Designing an antibody Fv against the DUF1476 domain-containing protein of Polymorphobacter

Target sequence: MTTFDEREAGFEAKFTHDADVEFRIVARANKLLGTWAAGKLGMTPEASEDYARTVVHAEFEKAGHQGVFDKIFSDLAVRGIGISAADVRAAMDATQAEARHQIMDVA

Starting Fv, with heavy chain (HC) and light chain (LC) each numbered sequentially: VH: QVQLQQPGAELVKPGASVKLSCKASGYTFTDYFMHWVKQRPGRGLEWIGRIYPKNGETKYNEKFKSKATLTVDKPSSTAYMQLSSLTSEDSAVYYCARGLNYYYFVFRYWGQGTTVTVSS VL: QAVVTQESALTTSPGETVTLTCRSSTGFDDEFNLVNWVQEKPDHLFTGLIGGTDYRFPGVPARFSGSLIGNKAALTITGAQTEDEAIYFCALRVGGRAVFGGGTKLTVL

Here is the predicted structure of the unmutated complex.
């Protein structure tokens, strides 16, 4: 096992130990990210909630968060929104951090 | 096309062990969790456990912790479940089902199941 | 321990709308407590239909839909067909584990 594999294994083991908390953080992060993207798309509050559900659905199509990234980046690009791939990844990081704050403060 | 290939049947004696295979194709094996499910007539479905092929990490239903051992062979894209100390209660159909990740559980793709018969 | 309950059997006719339900002691919501629907056809042919309560997987006929109705998860078949005769299971995540309902046998006459 390489050093990278050892770190990967250690992370995954710890992550599995806290699985219910981490699940809730991911679920909240996807909701927040969908809201962020809906804002960029100029959606109403009602449409924004519907859109956020479609972001969660993108998680079900591919492993990892690539499905979510692909959906949001494509939706923005089709509408001509000048948001880069780096901006989308930064939003994903920011919403993950905010979701962790929201879930851990309640738990 | 995603496929999970399982042998159709295994006939085994009480007290023995059996190792069931599930060969995956049509996707990146290490990216998705693999779940194992037991079905007996009239008893519905019982979740046995799951394994993450990337690192071999497992989670088991406590009912099956001393019965089942989940492993993978990454080069062959094959998941395995070993059942030990077999009794008639272990006679069932056993399925592998592709999951998704640590967070969201889905069961979109299933193998056709291996019928294990433990004959006295 | 989570208790997941489904109707044991339902009968419908071709062209009719039928709704199968799934109740859990954990309850359901649209963010955390989500449900899967799985179809078993003869000769142990299992196929996932819906994940995340309402996401229909690609390739699943549009007549299948998932939703929440009150405190239950629902699988609705709009315009049932004879090939929809099958056993339908709901499943949910509880504490990092999957828990299946007892299954509903749907007969289409």

All structures and binding changes here are computer predictions, not laboratory measurements.

1. What happens when HC tyrosine 32 to phenylalanine (CDR-H1), HC valine 106 to alanine (CDR-H3) and LC leucine 34 to tryptophan (CDR-L1) are combined? The set is predicted to be tolerated, ranking about level with the start, which remains the running best. HC Phe32 loses the hydrogen bond to the target's Ala63 backbone, and HC Ala106 no longer reaches target Phe60. LC Trp34 covers target Phe23, Val56 and Phe60, where leucine only grazed Phe60, so gains and losses may cancel.

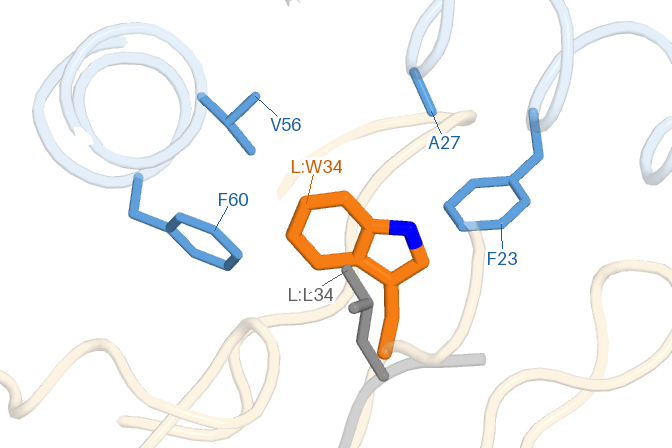
LC leucine 34 to tryptophan near target Phe23, Ala27, Val56 and Phe60, with the old side chain gray, the new one orange and the target's residues blue. Each close-up shows one of several predicted models, with close polar atoms joined by dashes; some don't hold up in repeat predictions, and the text doesn't count them.

2. How does LC phenylalanine 32 to tyrosine, in CDR-L1, fare? It ranks worse and is dropped. The phenylalanine lies against target Phe23, Arg24 and Ala27, while the tyrosine keeps only a faint touch on Ala27. The added hydroxyl probably suits this largely nonpolar spot poorly.

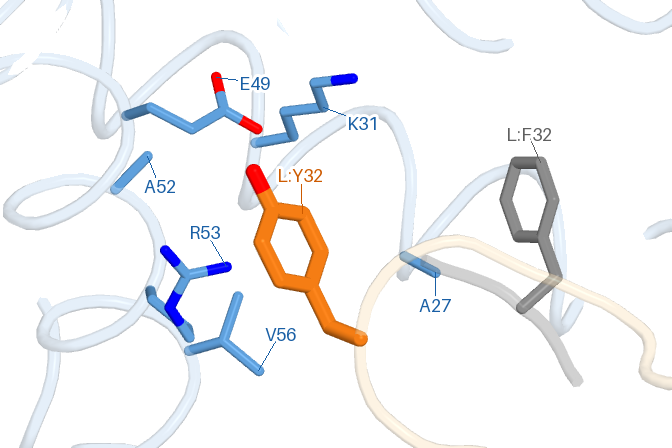
LC phenylalanine 32 to tyrosine, old binder overlaid on the new pose, with target Ala27, Lys31, Glu49, Ala52, Arg53 and Val56.

3. What does HC leucine 100 to valine do in CDR-H3? It is predicted to be advantageous and gives a new running best. Both side chains rest on target Phe60. Elsewhere, HC Tyr103 gains target His65 and HC Tyr32 lets go of target Ala63. The smaller residue may let the loop settle differently, but the contacts offer no clear explanation.

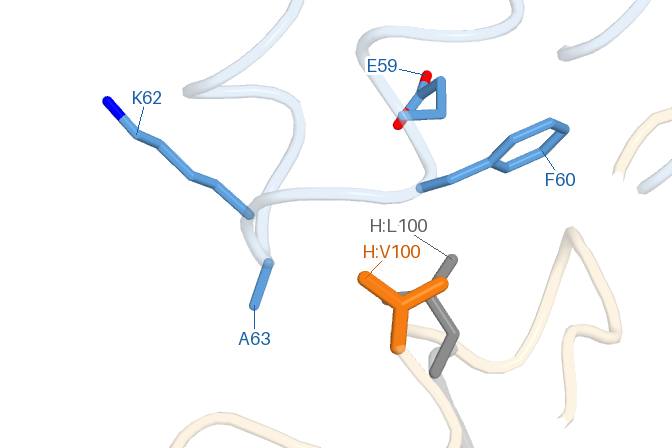
HC leucine 100 to valine beside target Glu59, Phe60, Lys62 and Ala63.

4. What comes of pairing LC tyrosine 55 to leucine (CDR-L2) with LC arginine 93 to lysine (CDR-L3)? The design ranks far worse, and neither mutation is kept. LC Leu55 still meets target His57 and Phe60 but loses tyrosine's contact and hydrogen bond with Glu61. LC Lys93 lacks arginine's hydrogen bond to the target's Ala19 backbone and only brushes Phe23. Either loss could be responsible.

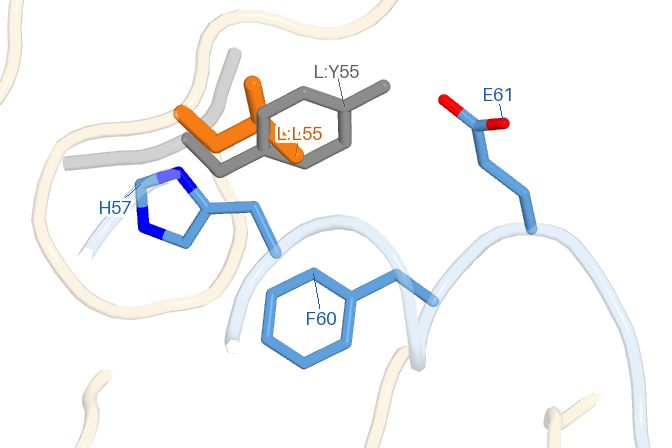
LC tyrosine 55 to leucine with target His57, Phe60 and Glu61.

5. How does the framework mutation LC glycine 51 to alanine turn out? It ranks better and joins the running best. Glycine hardly reaches target Phe60, whereas alanine's methyl group sits against the ring, plausibly filling a small gap. HC Asn101 also gains a hydrogen bond to the target's Glu59 backbone.

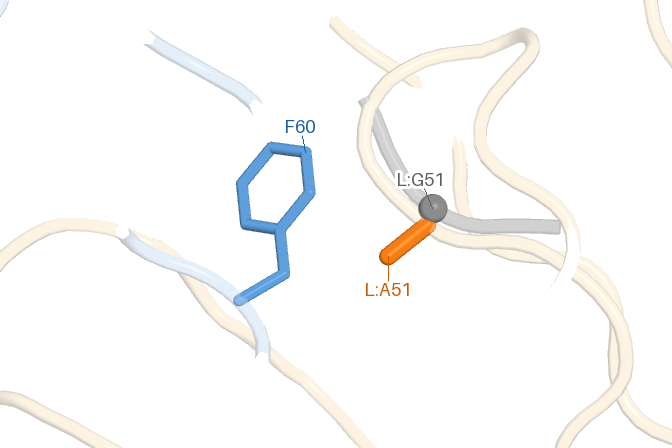
LC glycine 51 to alanine next to target Phe60.

6. What follows from HC asparagine 55 to serine (CDR-H2) together with HC valine 106 to leucine (CDR-H3)? The pair is predicted to be advantageous, and both are carried forward. HC position 55 has no stable target contact either way, and HC Leu106, like valine, touches target Phe60. The pose shifts, bringing HC Phe33 to target Ala19, LC Asp30 to target Arg53, and the LC Gly96 backbone into a hydrogen bond with target Asp20. The longer leucine may drive this, but the two mutations are not separated here.

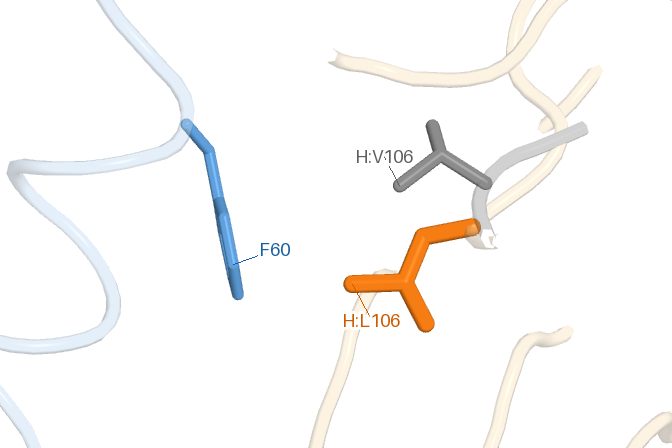
HC valine 106 to leucine, old binder overlaid on the new pose, with target Phe60.

7. What is the effect of HC tyrosine 104 to asparagine, in CDR-H3? The prediction is that it is severely damaging, so tyrosine stays. The ring touches target Phe23, Ala27, Val56, Glu59 and Phe60, and the tyrosine hydrogen-bonds to Asn30. Asparagine holds none of these, and the pose moves. A short polar side chain apparently cannot fill this mostly hydrophobic site.

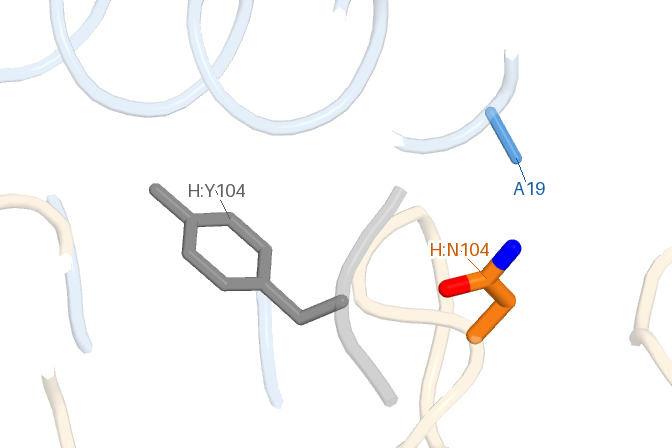
HC tyrosine 104 to asparagine, old binder overlaid on the new pose, with target Ala19.

8. How do HC tyrosine 103 to phenylalanine (CDR-H3) and LC aspartate 54 to serine (CDR-L2) do together? They rank worse and are set aside. HC Phe103 keeps target Val26 and His65, trading Glu22 for Phe23 and Glu59. LC Ser54 cannot form aspartate's salt bridge with target Arg53. The lost charge pair is a plausible cost, though neither mutation is tested alone in this pose.

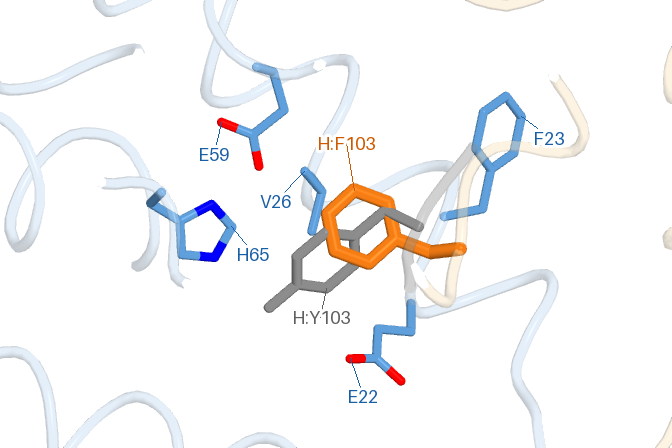
HC tyrosine 103 to phenylalanine among target Glu22, Phe23, Val26, Glu59 and His65.

9. Where does LC arginine 93 to isoleucine, in CDR-L3, leave the design? It ranks far below the running best and is discarded. Arginine now forms a salt bridge with target Asp20 and leans on Phe23. Isoleucine, shorter and uncharged, does neither, and HC Tyr104 loses its hydrogen bond to target Asn30. Both reach and charge seem to matter.

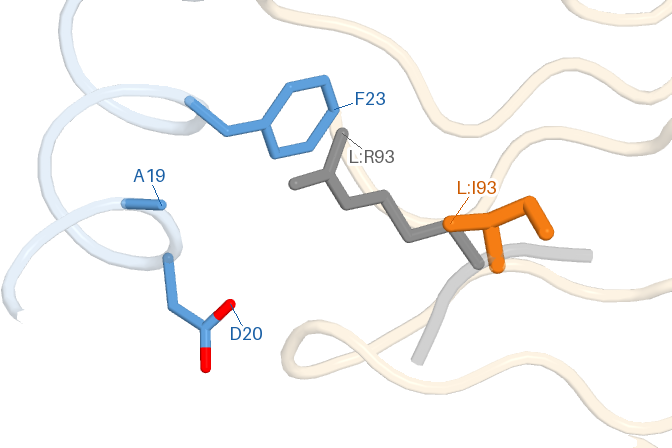
LC arginine 93 to isoleucine near target Ala19, Asp20 and Phe23.

10. What about LC tyrosine 55 to aspartate, in CDR-L2? This is predicted to be strongly damaging and is not kept. Tyrosine spans target His57, Phe60 and Glu61. Aspartate still touches the first two but puts a negative charge close to Glu61. Repulsion probably adds to the loss of the ring, which the leucine in design 4 also lacks.

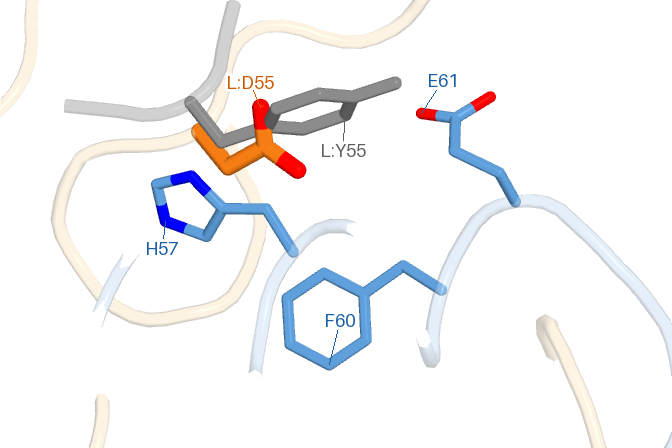
LC tyrosine 55 to aspartate with target His57, Phe60 and Glu61.

11. What does LC glutamate 31 to glutamine do in CDR-L1? The design ranks much worse, so glutamate remains. Both residues lie against target Ala27, Arg28 and Lys31, but glutamate's salt bridges with Arg28 and Lys31 give way to hydrogen bonds with Arg28 and the Ala27 backbone. Neighboring LC Asp30 also loses its salt bridge to target Arg53. With shape nearly unchanged, charge looks like what this basic patch needs.

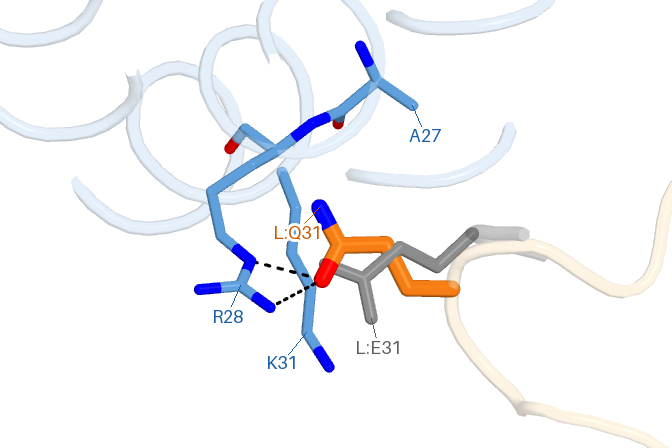
LC glutamate 31 to glutamine facing target Ala27, Arg28 and Lys31.

12. How does LC leucine 34 to aspartate, in CDR-L1, compare? It is predicted to be very damaging and goes no further. Leucine only skims target Phe60, while aspartate presses against target Phe23, and HC Tyr104 loses target Ala27 and its hydrogen bond to Asn30. Placing a charge among aromatic rings is probably costly, since the bulky but uncharged tryptophan is tolerated as part of design 1.

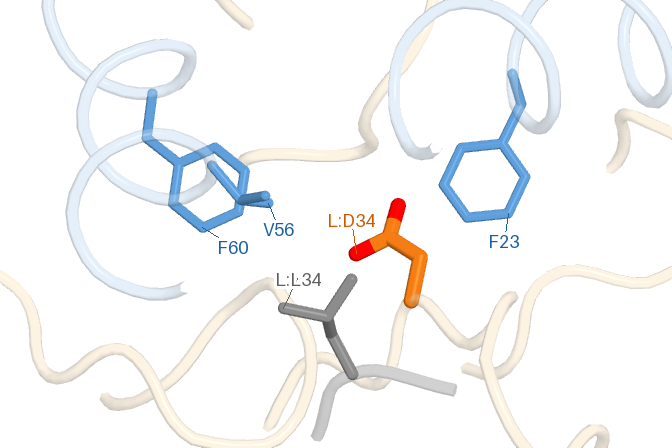
LC leucine 34 to aspartate near target Phe23, Val56 and Phe60.

13. What results from LC arginine 93 to histidine, in CDR-L3? The ranking is far worse, and arginine is retained. Histidine, short and mostly neutral, keeps neither the salt bridge to target Asp20 nor the contact with Phe23. Taken with isoleucine and with the lysine in design 4, this suggests a need for arginine's long reach and guanidinium group.

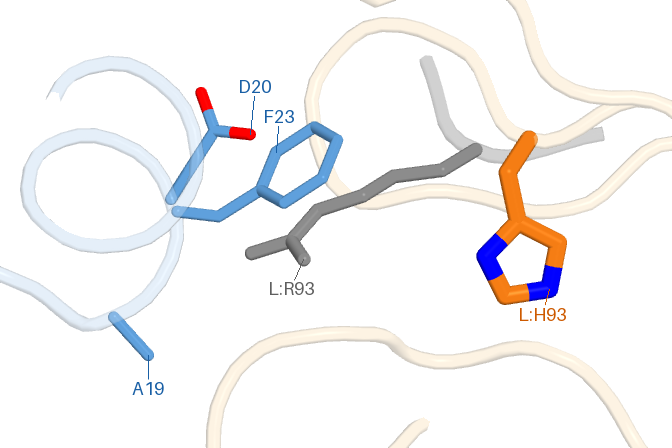
LC arginine 93 to histidine near target Ala19, Asp20 and Phe23.

14. What happens with HC tyrosine 32 to phenylalanine (CDR-H1) plus HC valine 100 to leucine and HC asparagine 101 to glycine (both CDR-H3)? The trio ranks better and becomes the running best, undoing the mutation of design 3. HC position 32 is off the target either way, HC Leu100 keeps target Phe60, and HC Gly101 gives up the hydrogen bond to the target's Glu59 backbone.

The pose shifts and the CDR-H3 tyrosines change partners. HC Tyr102 takes over target Val26 and His65, HC Tyr103 occupies the site by target Asn30, and HC Tyr104 now faces target Asp20. Glycine's flexibility may allow this, although no design isolates it.

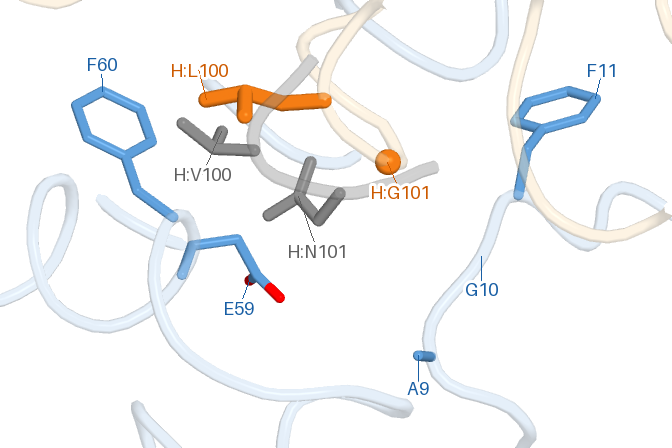
HC valine 100 to leucine and HC asparagine 101 to glycine, with target Ala9, Gly10, Phe11, Glu59 and Phe60.

15. How do HC tyrosine 103 to phenylalanine and HC leucine 106 to valine, both in CDR-H3, fare as a pair? They are predicted to be heavily damaging, and both are dropped. HC Tyr103 touches target Phe23, Ala27, Val56, Glu59 and Phe60 and hydrogen-bonds to Asn30, whereas phenylalanine keeps only Phe23 and Phe60. The shorter HC Val106 falls away from target Phe60, so this hydrophobic patch seems less well filled.

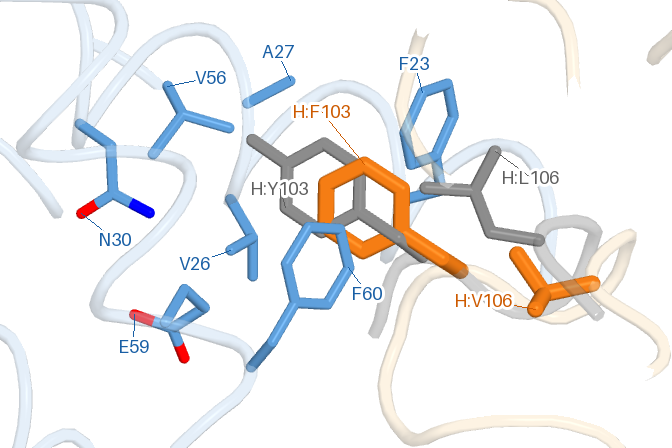
HC tyrosine 103 to phenylalanine and HC leucine 106 to valine, with target Phe23, Val26, Ala27, Asn30, Val56, Glu59 and Phe60.

16. What does HC tyrosine 103 to phenylalanine do alone? It ranks worse and is not adopted. The ring keeps all of tyrosine's packing partners but cannot hydrogen-bond to target Asn30, which points to the hydroxyl's value. The steeper fall in design 15 suggests that leucine at HC 106 also matters in this pose.

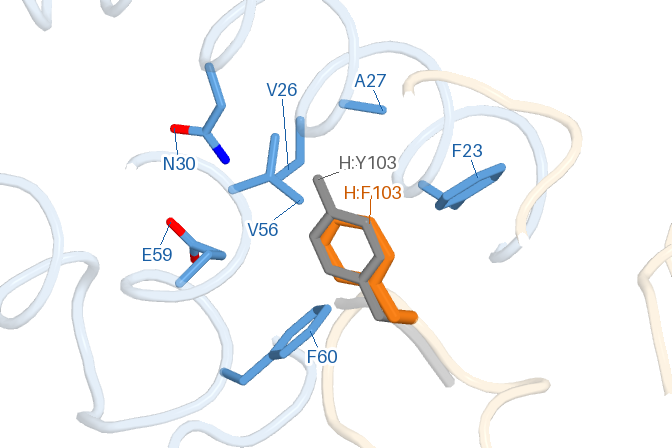
HC tyrosine 103 to phenylalanine with target Phe23, Val26, Ala27, Asn30, Val56, Glu59 and Phe60.

17. What comes of HC phenylalanine 32 to tyrosine, in CDR-H1? The reversal is predicted to be tolerated, ranking about the same, and the running best keeps phenylalanine. Neither ring makes lasting contact with the target. The gain in design 14 therefore probably comes from its CDR-H3 mutations.

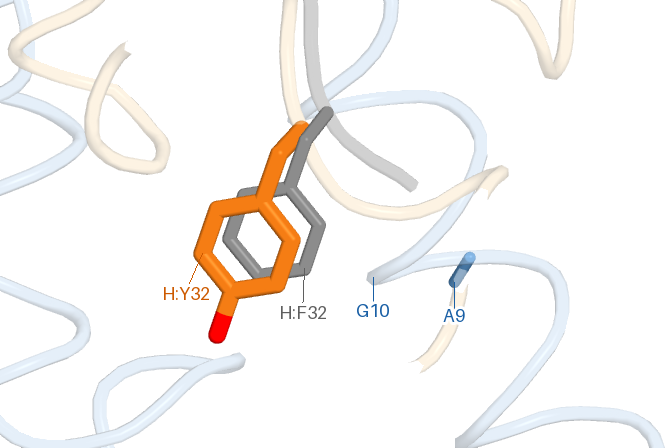
HC phenylalanine 32 to tyrosine with target Ala9 and Gly10.

18. How does HC tyrosine 104 to leucine, in CDR-H3, turn out? It ranks far worse and is rejected. Tyrosine lies along target Ala19, Asp20 and Phe23 and hydrogen-bonds to Asp20. Leucine touches only Phe23 and Phe60, the pose shifts, and HC Tyr103 loses its hydrogen bond to target Asn30. Hydrophobic bulk alone seems unable to hold the loop in place.

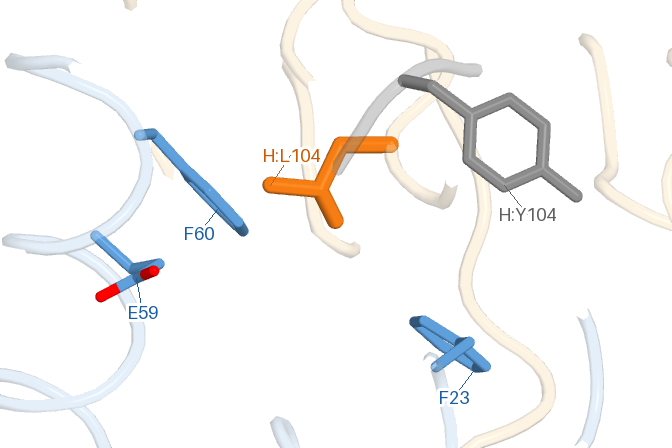
HC tyrosine 104 to leucine, old binder overlaid on the new pose, with target Phe23, Glu59 and Phe60.

Design 14 is the overall best, ranking far better than the start with a confidently predicted interface. It carries HC Phe32, Ser55, Gly101 and Leu106, and LC Ala51.

Final sequence: VH: QVQLQQPGAELVKPGASVKLSCKASGYTFTDFFMHWVKQRPGRGLEWIGRIYPKSGETKYNEKFKSKATLTVDKPSSTAYMQLSSLTSEDSAVYYCARGLGYYYFLFRYWGQGTTVTVSS VL: QAVVTQESALTTSPGETVTLTCRSSTGFDDEFNLVNWVQEKPDHLFTGLIAGTDYRFPGVPARFSGSLIGNKAALTITGAQTEDEAIYFCALRVGGRAVFGGGTKLTVL

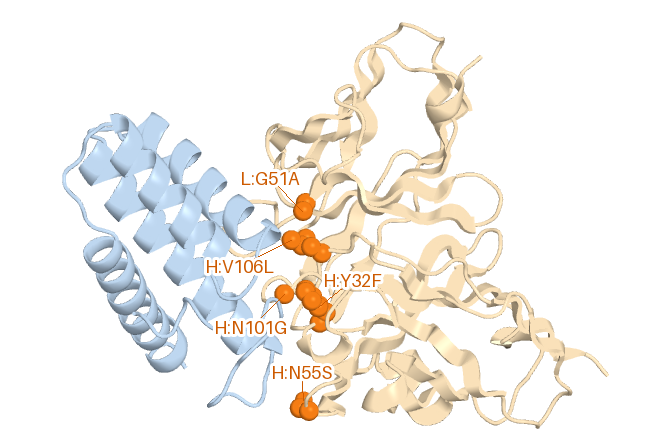
The whole final complex, with the target pale blue, the binder pale orange and side chains that differ from the start as orange spheres.

The predictions favor a binder that covers the target's Phe23 and Phe60 with aromatic and aliphatic side chains. Tyrosine at HC 103 fills the site between them and hydrogen-bonds to target Asn30, while tyrosine at HC 104 reaches target Asp20. Phenylalanine at LC 32 suits Phe23, and HC Leu100, HC Leu106, LC Ala51 and LC Tyr55 surround Phe60.

Around this core they favor matched charges: LC Arg93 for target Asp20, LC Glu31 for target Arg28 and Lys31, and probably LC Asp30 and Asp54 for target Arg53. They disfavor removing those charges, placing an acid at LC 34 or LC 55, adding a hydroxyl at LC 32, and replacing either tyrosine at HC 103 or HC 104.